# Shaping a nanobody against an SCP2 domain protein

The target is an SCP2 domain-containing protein from Bacillales, and the sequence here may be just one domain of it.

Target sequence: MEEIKKLFTEIDGALKDNPEQVKGVQAVYQFNFHEDESTVFQLVLNGENSYTTEGKKESPDCTLTMLKEDFLAMAKGELNGTRAFMSGRLRIKGNMGLALKLQSILATYNQTKNL

Starting nanobody: EVQLVESGGGLVQPGRSLTLSCAASGFTVEDWLVGWYRQAPGKQRELVAAIFKELIEYADSVKGRFTISRDNAKNSIYLQMNSLRPEDTALYYCAAKDVESEDYPRYWGQGTQVTVSS

Predicted complex (target, then binder):
């Protein structure tokens, strides 16, 4: 769980440092993990007011449920989110269009790590 | 009632082609996650190909040889299998998942046998 918290903290910082990548985007993503049903995270996209948080702060438009290791792999670009969804490793509830956009949004913030 | 009916299986020689069909009823194939799985004797059922909206995924073992397609007017999905190999021998299942449902249910057809042998 500590690695998951660190990743969401990094995403939160990136959203505050570079809000232009989510300008005009409004969506609430919730992340559930099979290993720990009591702990959830949210990614709240609201332009320059975007943030991440532990716990349920907003009503989610989309809820993603997966293993912790699969989330970390997807965030690093090592697991294709569409393949994970299509094979059943990733459960998505709610707005599917927003869920499918999520990987490209996160990739924008991860590009500097792969230089 | 959700129903999936596969057809097109058979016995073929290596290197030949087959087209599998799956006629769906009780839902719209365009709106669901639909695809093909296969199970060889003594092995686990594995994904072969899936389609959802404009997204398509293949198992690495069939990529470049198999093509999934969807005909929304006939409410059907197809699997074109080219360059068949003995290891493609399996019972092939059409599958569909209602990704909008709270239960996230998956439905299966009865399967169609594909046997690739000399």
């Amino acid at each position: 769980m500590e690695e998951i918290k660190k990743l969401f903290t990094e995403i939160d910082g990136a959203l505050k440092d570079n809000p232009e990548q989510v300008k005009g985007v409004q969506a609430v993503y919730q992340f559930n993990f099979h290993e720990d049903e009591s702990t959830v995270f949210q990614l709240v996209l609201n332009g320059e007011n975007s943030y991440t948080t532990e716990g349920k702060k907003e009503s989610p438009d989309c809820t993603l449920t997966m293993l912790k290791e699969d989330f970390l792999a997807m965030a690093k670009g090592e697991l294709n989110g569409t393949r994970a969804f299509m094979s059943g490793r990733l459960r998505i509830k709610g707005n599917m269009g927003l869920a499918l956009k999520l990987q490209s949004i996160l990739a924008t913030y991860n590009q500097t790590k792969n230089l | 009632e959700v129903q999936l009916v596969e057809s097109g299986g058979g016995l073929v020689q290596p290197g030949r082609s087959l087209t599998l069909s799956c006629a769906a009823s009780g839902f719209t194939v365009e709106d669901w996650l639909v695809g093909w799985y296969r199970q060889a004797p003594g092995k686990q059922r594995e994904l072969v190909a899936a389609i959802f909206k404009e997204l398509i995924e293949y198992a690495d073992s069939v990529k470049g040889r198999f093509t999934i397609s969807r005909d929304n007017a006939k409410n059907s999905i197809y699997l074109q299998m080219n360059s068949l190999r003995p290891e493609d021998t399996a019972l092939y299942y059409c599958a569909a998942k209602d990704v909008e449902s709270e239960d996230y249910p998956r439905y299966w057809g009865q399967g169609t046998q594909v046997t690739v042998s000399s």

The site on the target spans helical residues T82, R83, F85, M86, S87, M96 and L100, strand residues R91, I92 and K93, and loop residues N80, G88 and L90. Numbering runs sequentially along each chain, without an antibody scheme.

All structures and binding effects here are computed, and none has been tested by experiment. Each trial modifies the working design, the best so far, and is judged against it.

## Trial 1

Q: What do A50V in CDR2 and Y104F in CDR3 do to the starting nanobody?

A: Predicted binding is reduced. One replacement adds bulk and the other removes a hydroxyl, but neither the start nor the variant can be placed reliably on the target, so contacts offer no explanation. The start remains the working design.

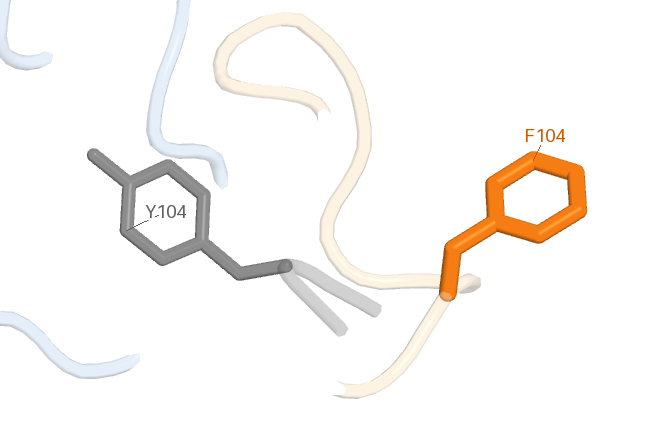
Y104F is overlaid on the new pose with the old side chain gray and the new one orange; target residues, blue in close-ups, are too distant to appear. Each close-up shows one of several predicted models, with close polar atoms joined by dashes; the text follows the consensus of the predictions, so the two can differ.

## Trial 2

Q: How does the nanobody respond to E57A in CDR2?

A: Predicted binding is essentially unchanged. With or without the acidic side chain, the binding mode is uncertain, so little can be learned about this position. E57 stays.

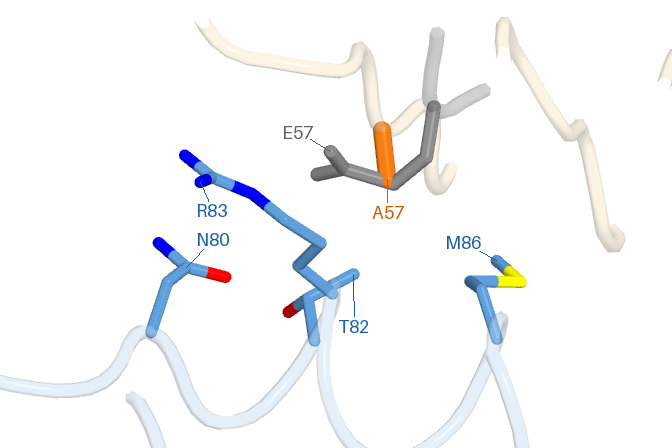
E57A is shown with target N80, T82, R83 and M86.

## Trial 3

Q: What follows from F52M in CDR2 together with D103W in CDR3?

A: The pair underperforms in silico and is dropped. CDR2 trades a ring for a flexible chain and CDR3 an acid for a large ring, but there is no trustworthy complex to show which matters.

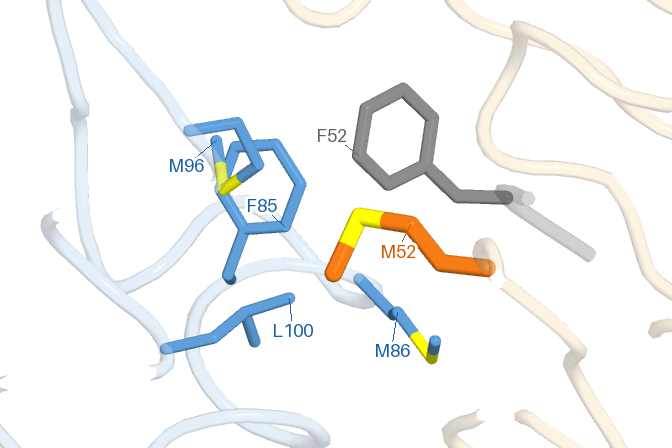
F52M appears beside target F85, M86, M96 and L100.

## Trial 4

Q: What is the effect of L33Y in CDR1?

A: The predicted effect is negative, and L33 stays. Tyrosine is larger and more polar than leucine, but with the nanobody's placement still unresolved, the cause is unclear.

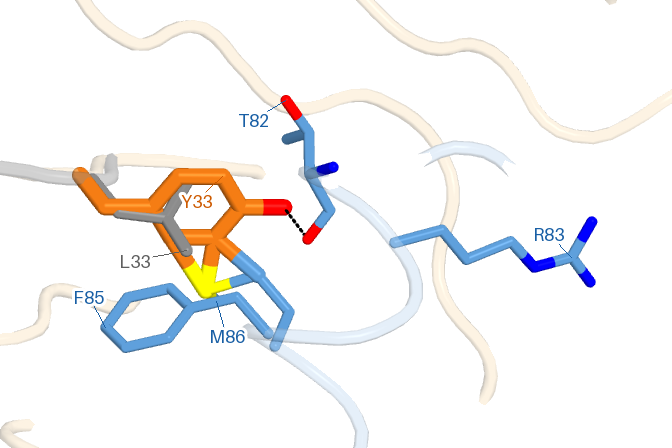
L33Y is shown near target T82, R83, F85 and M86, with the old binder overlaid on the new pose.

## Trial 5

Q: How do L33I in CDR1 and F52Y in CDR2 fare together?

A: Predicted binding is improved, and a credible complex emerges. Binder I33 and Y52 both rest against target F85 and M86, and Y52 also reaches target M96. A branched aliphatic chain and an aromatic ring plausibly suit this hydrophobic patch by shielding it from water. Neither replacement can be credited alone, and both enter the working design.

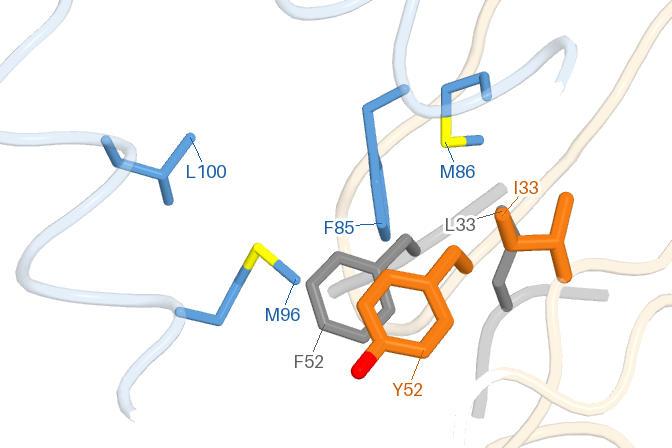
F52Y and L33I are shown with target F85, M86, M96 and L100.

## Trial 6

Q: What happens with E57Q in CDR2 and Y104W in CDR3?

A: Predicted binding is greatly reduced, and both are discarded. In the working design, E57 touches target T82, R83 and M86 and forms a salt bridge with R83. Binder Y104 lies against target R91 and hydrogen-bonds to the backbone of target I92. Glutamine lacks the charge and tryptophan the hydroxyl, and either loss could explain why the variant has no dependable placement.

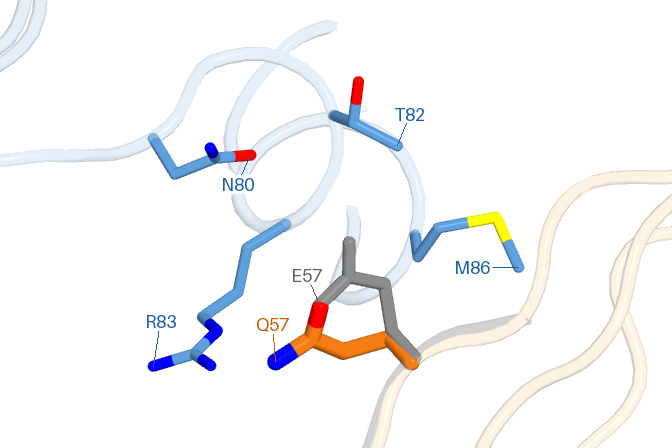
E57Q is overlaid on the earlier pose beside target N80, T82, R83 and M86.

## Trial 7

Q: What comes of Y52R and L55Y, both in CDR2?

A: The predicted effect is strongly negative, so neither is kept. Binder Y52 covers target F85, M86 and M96, while binder L55 meets target M86 and L100. After the replacements, the binding mode is uncertain. Burying arginine's charge among nonpolar groups is probably costly, and tyrosine may fit poorly in leucine's space.

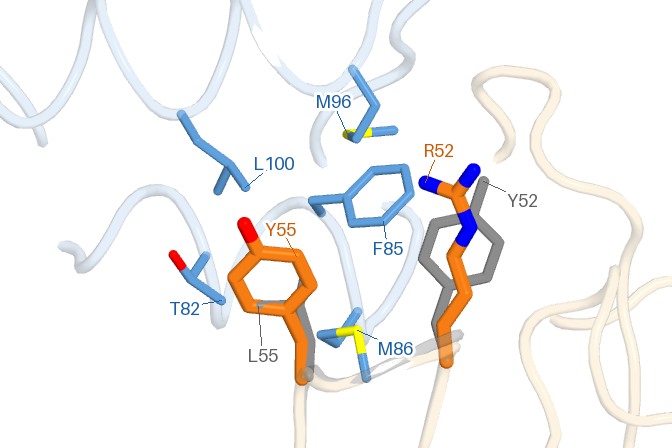
Y52R and L55Y are overlaid on the earlier pose with target T82, F85, M86, M96 and L100.

## Trial 8

Q: How does the design respond to E57D in CDR2 and D103Q in CDR3?

A: It underperforms badly in silico, and the pair is dropped. Binder E57 pairs with target R83, whereas binder D103 only grazes target R91, and the variant's contacts cannot be assigned. Aspartate keeps the charge with less reach, which may matter, but the replacement at 103 could also be responsible.

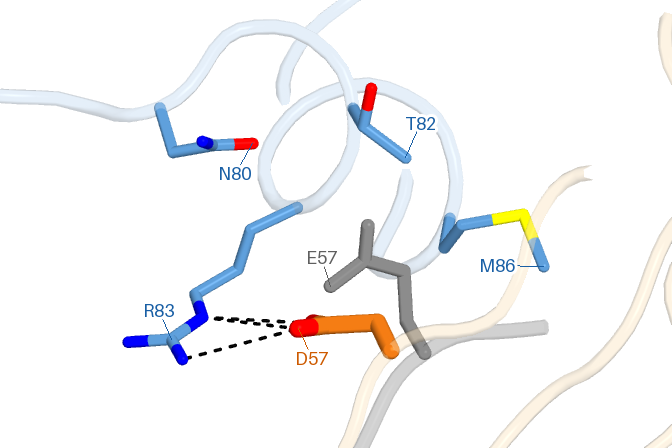
E57D appears with target N80, T82, R83 and M86.

## Trial 9

Q: What do I33L in CDR1 and Y104F in CDR3 do?

A: Predicted binding falls sharply, and the working design stands. Leucine reshapes the side chain that meets target F85 and M86, while phenylalanine removes the hydroxyl that presumably bonds to the backbone of target I92. Both replacements look conservative, yet together they leave the complex poorly defined.

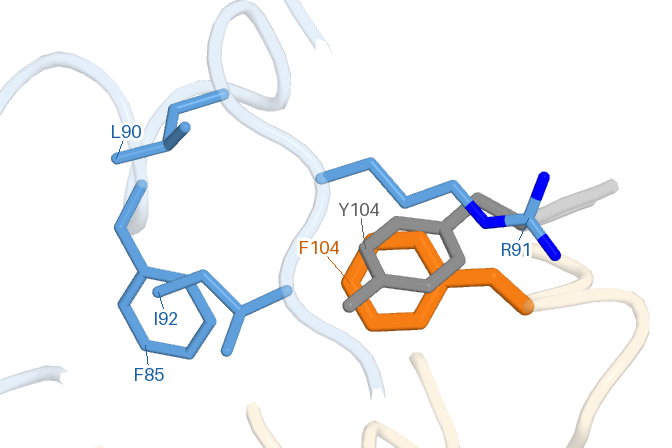
Y104F is shown with target F85, L90, R91 and I92.

## Trial 10

Q: What results from I33R in CDR1 with E57Y in CDR2?

A: The predicted effect is negative, and neither is adopted. Binder R33 still touches target M86 but swaps packing against target F85 for a hydrogen bond to its backbone. Binder Y57 contacts target R83, M86 and S87 without the salt bridge.

CDR3 changes too: V99 gains contact with target F85, but K97 leaves target G88 and Y104 lets go of target R91 and I92. These losses may outweigh the gains.

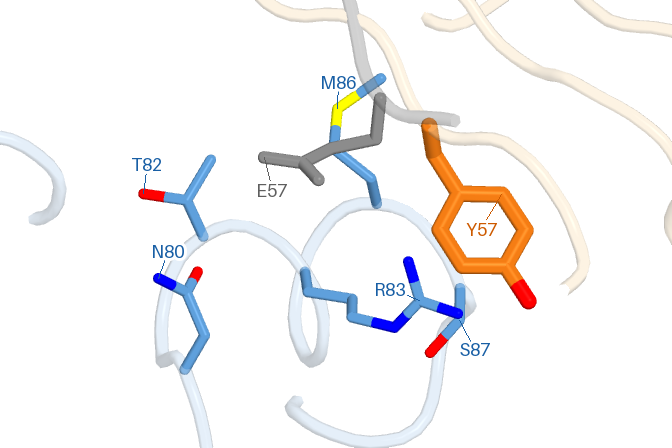
E57Y is drawn among target N80, T82, R83, M86 and S87.

## Trial 11

Q: How does K97I in CDR3 fare?

A: It outperforms the working design in silico and is carried forward. Binder K97 lies against target G88, whereas I97 only brushes target M86, S87 and G88. The clearer gains are elsewhere, as binder V99 and Y104 both come to rest on target F85. Exchanging a long, charged chain for a compact, nonpolar one may let CDR3 settle around that ring.

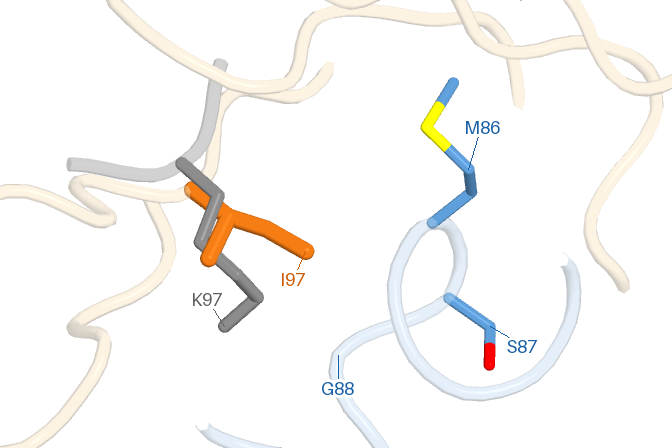
K97I is shown beside target M86, S87 and G88.

## Trial 12

Q: What is the effect of R106D in CDR3?

A: Predicted binding is greatly reduced, so R106 stays. This arginine hydrogen-bonds to the backbone of target S87, and the variant cannot be positioned with confidence. Aspartate is much shorter and cannot donate a hydrogen bond to a backbone carbonyl, a likely cause, though the reversed charge may contribute.

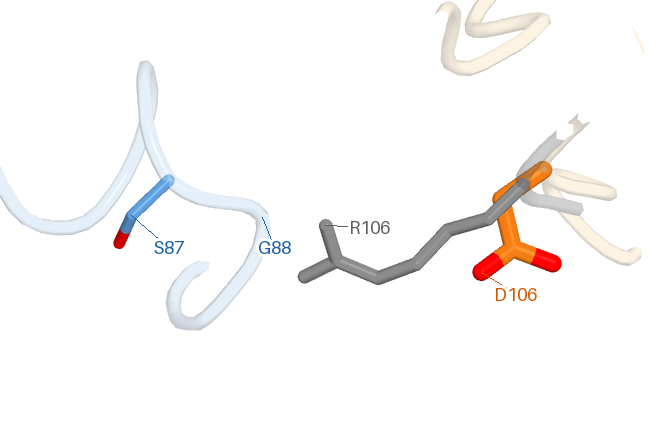
R106D is overlaid on the earlier pose near target S87 and G88.

## Trial 13

Q: What does E57L in CDR2 do?

A: Its predicted effect is strongly negative, and it is discarded. Binder E57 contacts target M86 and makes the salt bridge to target R83, while the leucine variant has no clear binding mode. Leucine seems to give up the charge pairing without supplying enough in return.

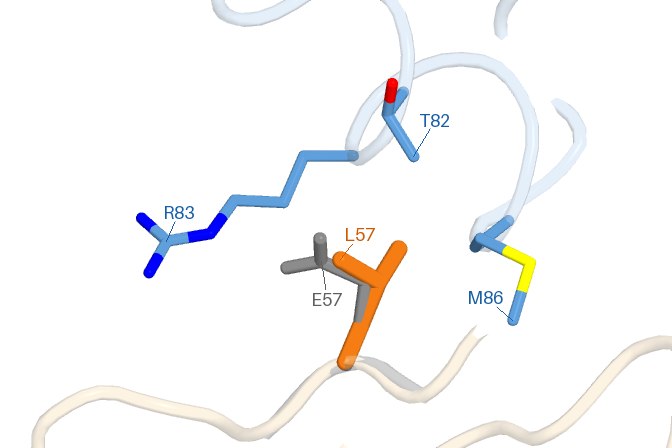
E57L is overlaid on the earlier pose with target T82, R83 and M86.

## Trial 14

Q: What happens with Y104I in CDR3?

A: The variant underperforms by a wide margin in silico, so Y104 remains. The tyrosine sits against target F85 and R91 while bonding to the backbone of target I92. Isoleucine offers no flat ring or hydroxyl, and the complex becomes uncertain, suggesting that hydrophobicity alone is insufficient here.

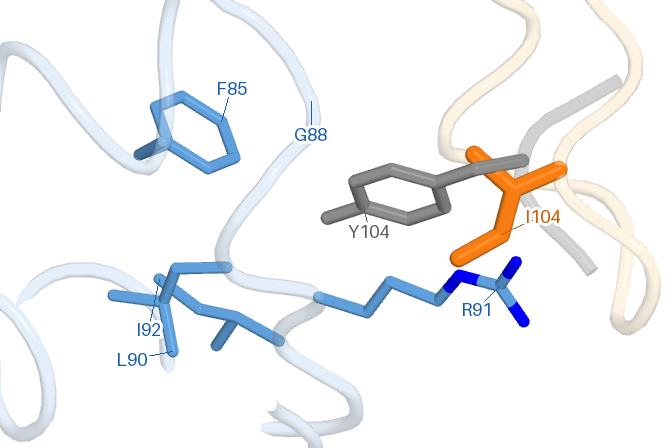
Y104I is overlaid on the earlier pose among target F85, G88, L90, R91 and I92.

## Trial 15

Q: How do L55R in CDR2 and R106S in CDR3 fare together?

A: Predicted binding drops steeply, and neither is kept. L55R brings a charge to a position facing the nonpolar target residues M86 and L100, while R106S probably leaves too short a chain to reach the backbone of target S87. The variant yields no reliable complex, and the two effects cannot be separated.

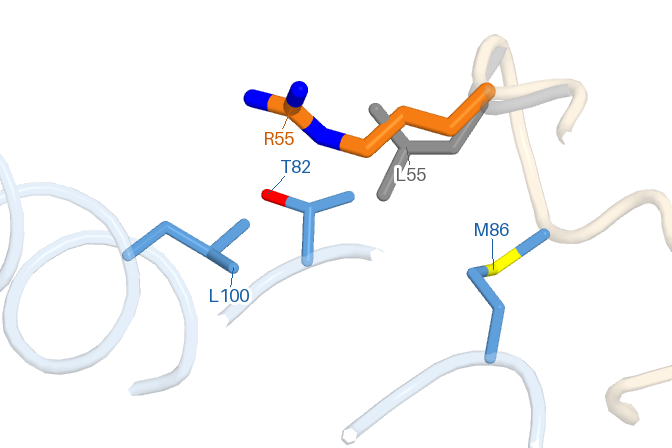
L55R is overlaid on the earlier pose beside target T82, M86 and L100.

## Trial 16

Q: What follows from E57S in CDR2 and D103E in CDR3?

A: The predicted effect is large and negative, leaving the working design as it is. Serine cannot reproduce the salt bridge to target R83. Binder D103 bonds to target R91 through its own backbone, which glutamate could in principle preserve. That points tentatively to E57S, but the variant's placement is too doubtful to confirm it.

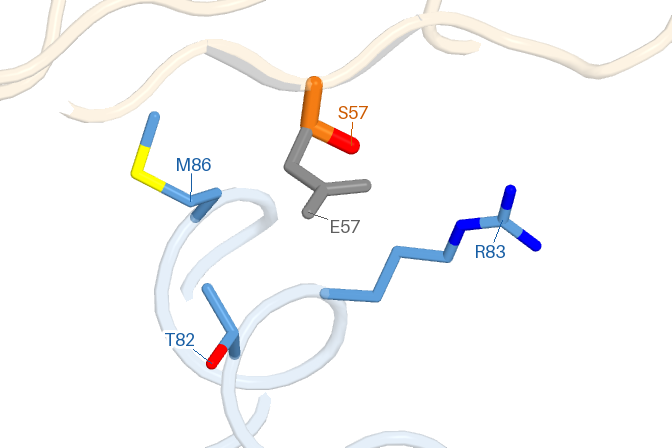
E57S is overlaid on the earlier pose near target T82, R83 and M86.

## Trial 17

Q: What comes of E57W in CDR2 with P105K in CDR3?

A: Predicted binding is improved, and both join the working design. Binder W57 lies against target T82 and R83, giving up glutamate's salt bridge and its contact with target M86. Neither proline nor lysine at 105 touches the target consistently.

Elsewhere, binder L47 gains contact with target M86, and binder I97 settles against target S87. Target R83 loses a salt bridge with binder D60 but is also freed from the nearby positive charge of binder K63. Tryptophan's broad ring suits an arginine neighbor and may compensate for the lost charge pairs, although P105K could contribute by freeing the CDR3 backbone.

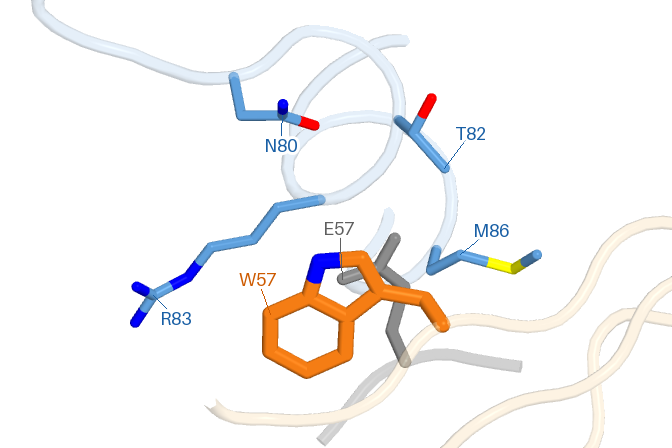
E57W is shown with target N80, T82, R83 and M86.

## Trial 18

Q: How does the design respond to W57D in CDR2 and Y104Q in CDR3?

A: It underperforms severely in silico, and both are dropped. Binder D57 and D60 form salt bridges with target R83, and the backbone of binder Y58 bonds to it, though binder K63 again brings a like charge close. Binder Q104 keeps contact with target R91 but loses F85, G88 and the bond to I92.

The links from binder I97 to target S87 and from binder D103 to target R91 also vanish. The added salt bridges apparently cannot make up for the lost rings and CDR3 contacts.

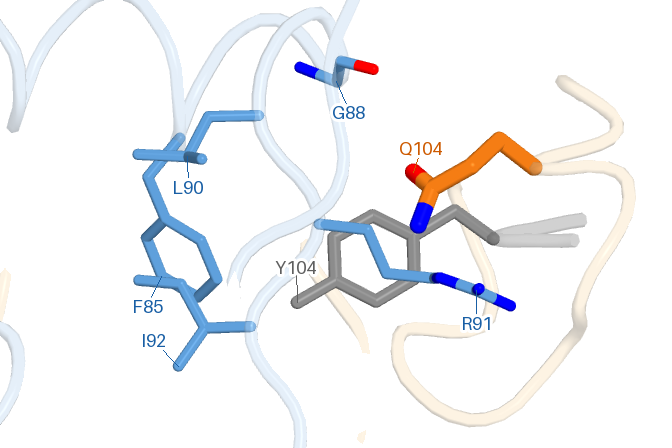
Y104Q appears with target F85, G88, L90, R91 and I92.

## Trial 19

Q: What do A50I in CDR2 and V99A in CDR3 do?

A: Predicted binding is greatly reduced, and neither is adopted. Binder A50 sits against target M86 and binder V99 against target F85, whereas the variant has no dependable placement. Isoleucine may crowd the first contact, or alanine may leave a gap at the second.

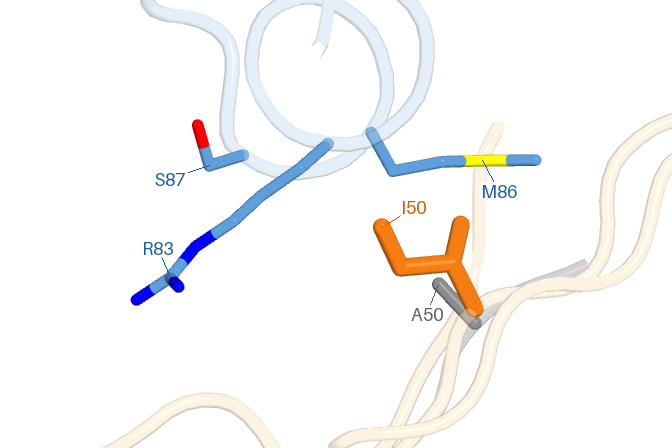
A50I is overlaid on the earlier pose beside target R83, M86 and S87.

## The resulting design

The best design comes from trial 17 and carries L33I, F52Y, E57W, K97I and P105K. It far outperforms the start in silico, and its interface is predicted with moderate confidence.

Final sequence: EVQLVESGGGLVQPGRSLTLSCAASGFTVEDWIVGWYRQAPGKQRELVAAIYKELIWYADSVKGRFTISRDNAKNSIYLQMNSLRPEDTALYYCAAIDVESEDYKRYWGQGTQVTVSS

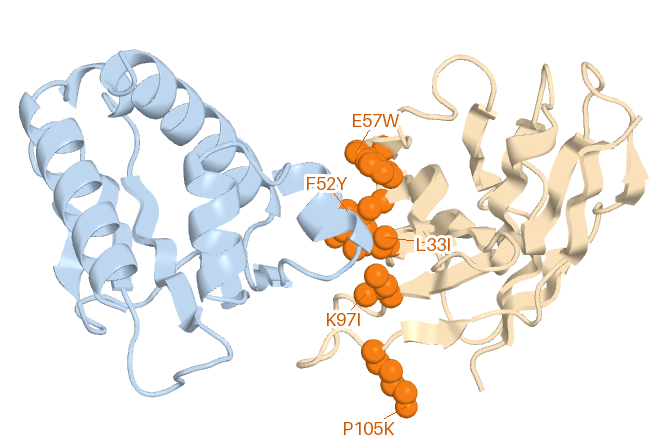
The final complex shows the target in pale blue and the binder in pale orange, with side chains that differ from the start as orange spheres.

## What this target wants from a binder

The predictions favor a close-fitting, largely nonpolar cover over target F85 and M86. Binder I33, A50, Y52, V99 and framework L47 supply it, with Y52 extending to target M96 and binder L55 to target L100. At binder position 97, beside target S87, isoleucine is preferred to lysine.

In CDR3, they favor tyrosine at 104, which combines ring packing with a bond to the backbone of target I92, and arginine at 106, which reaches the backbone of target S87. The backbone of binder D103 adds a bond to target R91. Facing target R83, binder position 57 does best with tryptophan, tested only alongside P105K, while salt-bridging glutamate is much preferred to leucine.

The predictions argue against isoleucine at 104 and aspartate at 106. Less certainly, because these replacements come in pairs, they also discourage other substitutes for Y104, more bulk at 50, less bulk at 99, and arginine at 33, 52 or 55, where its charge would face the target's hydrophobic patch.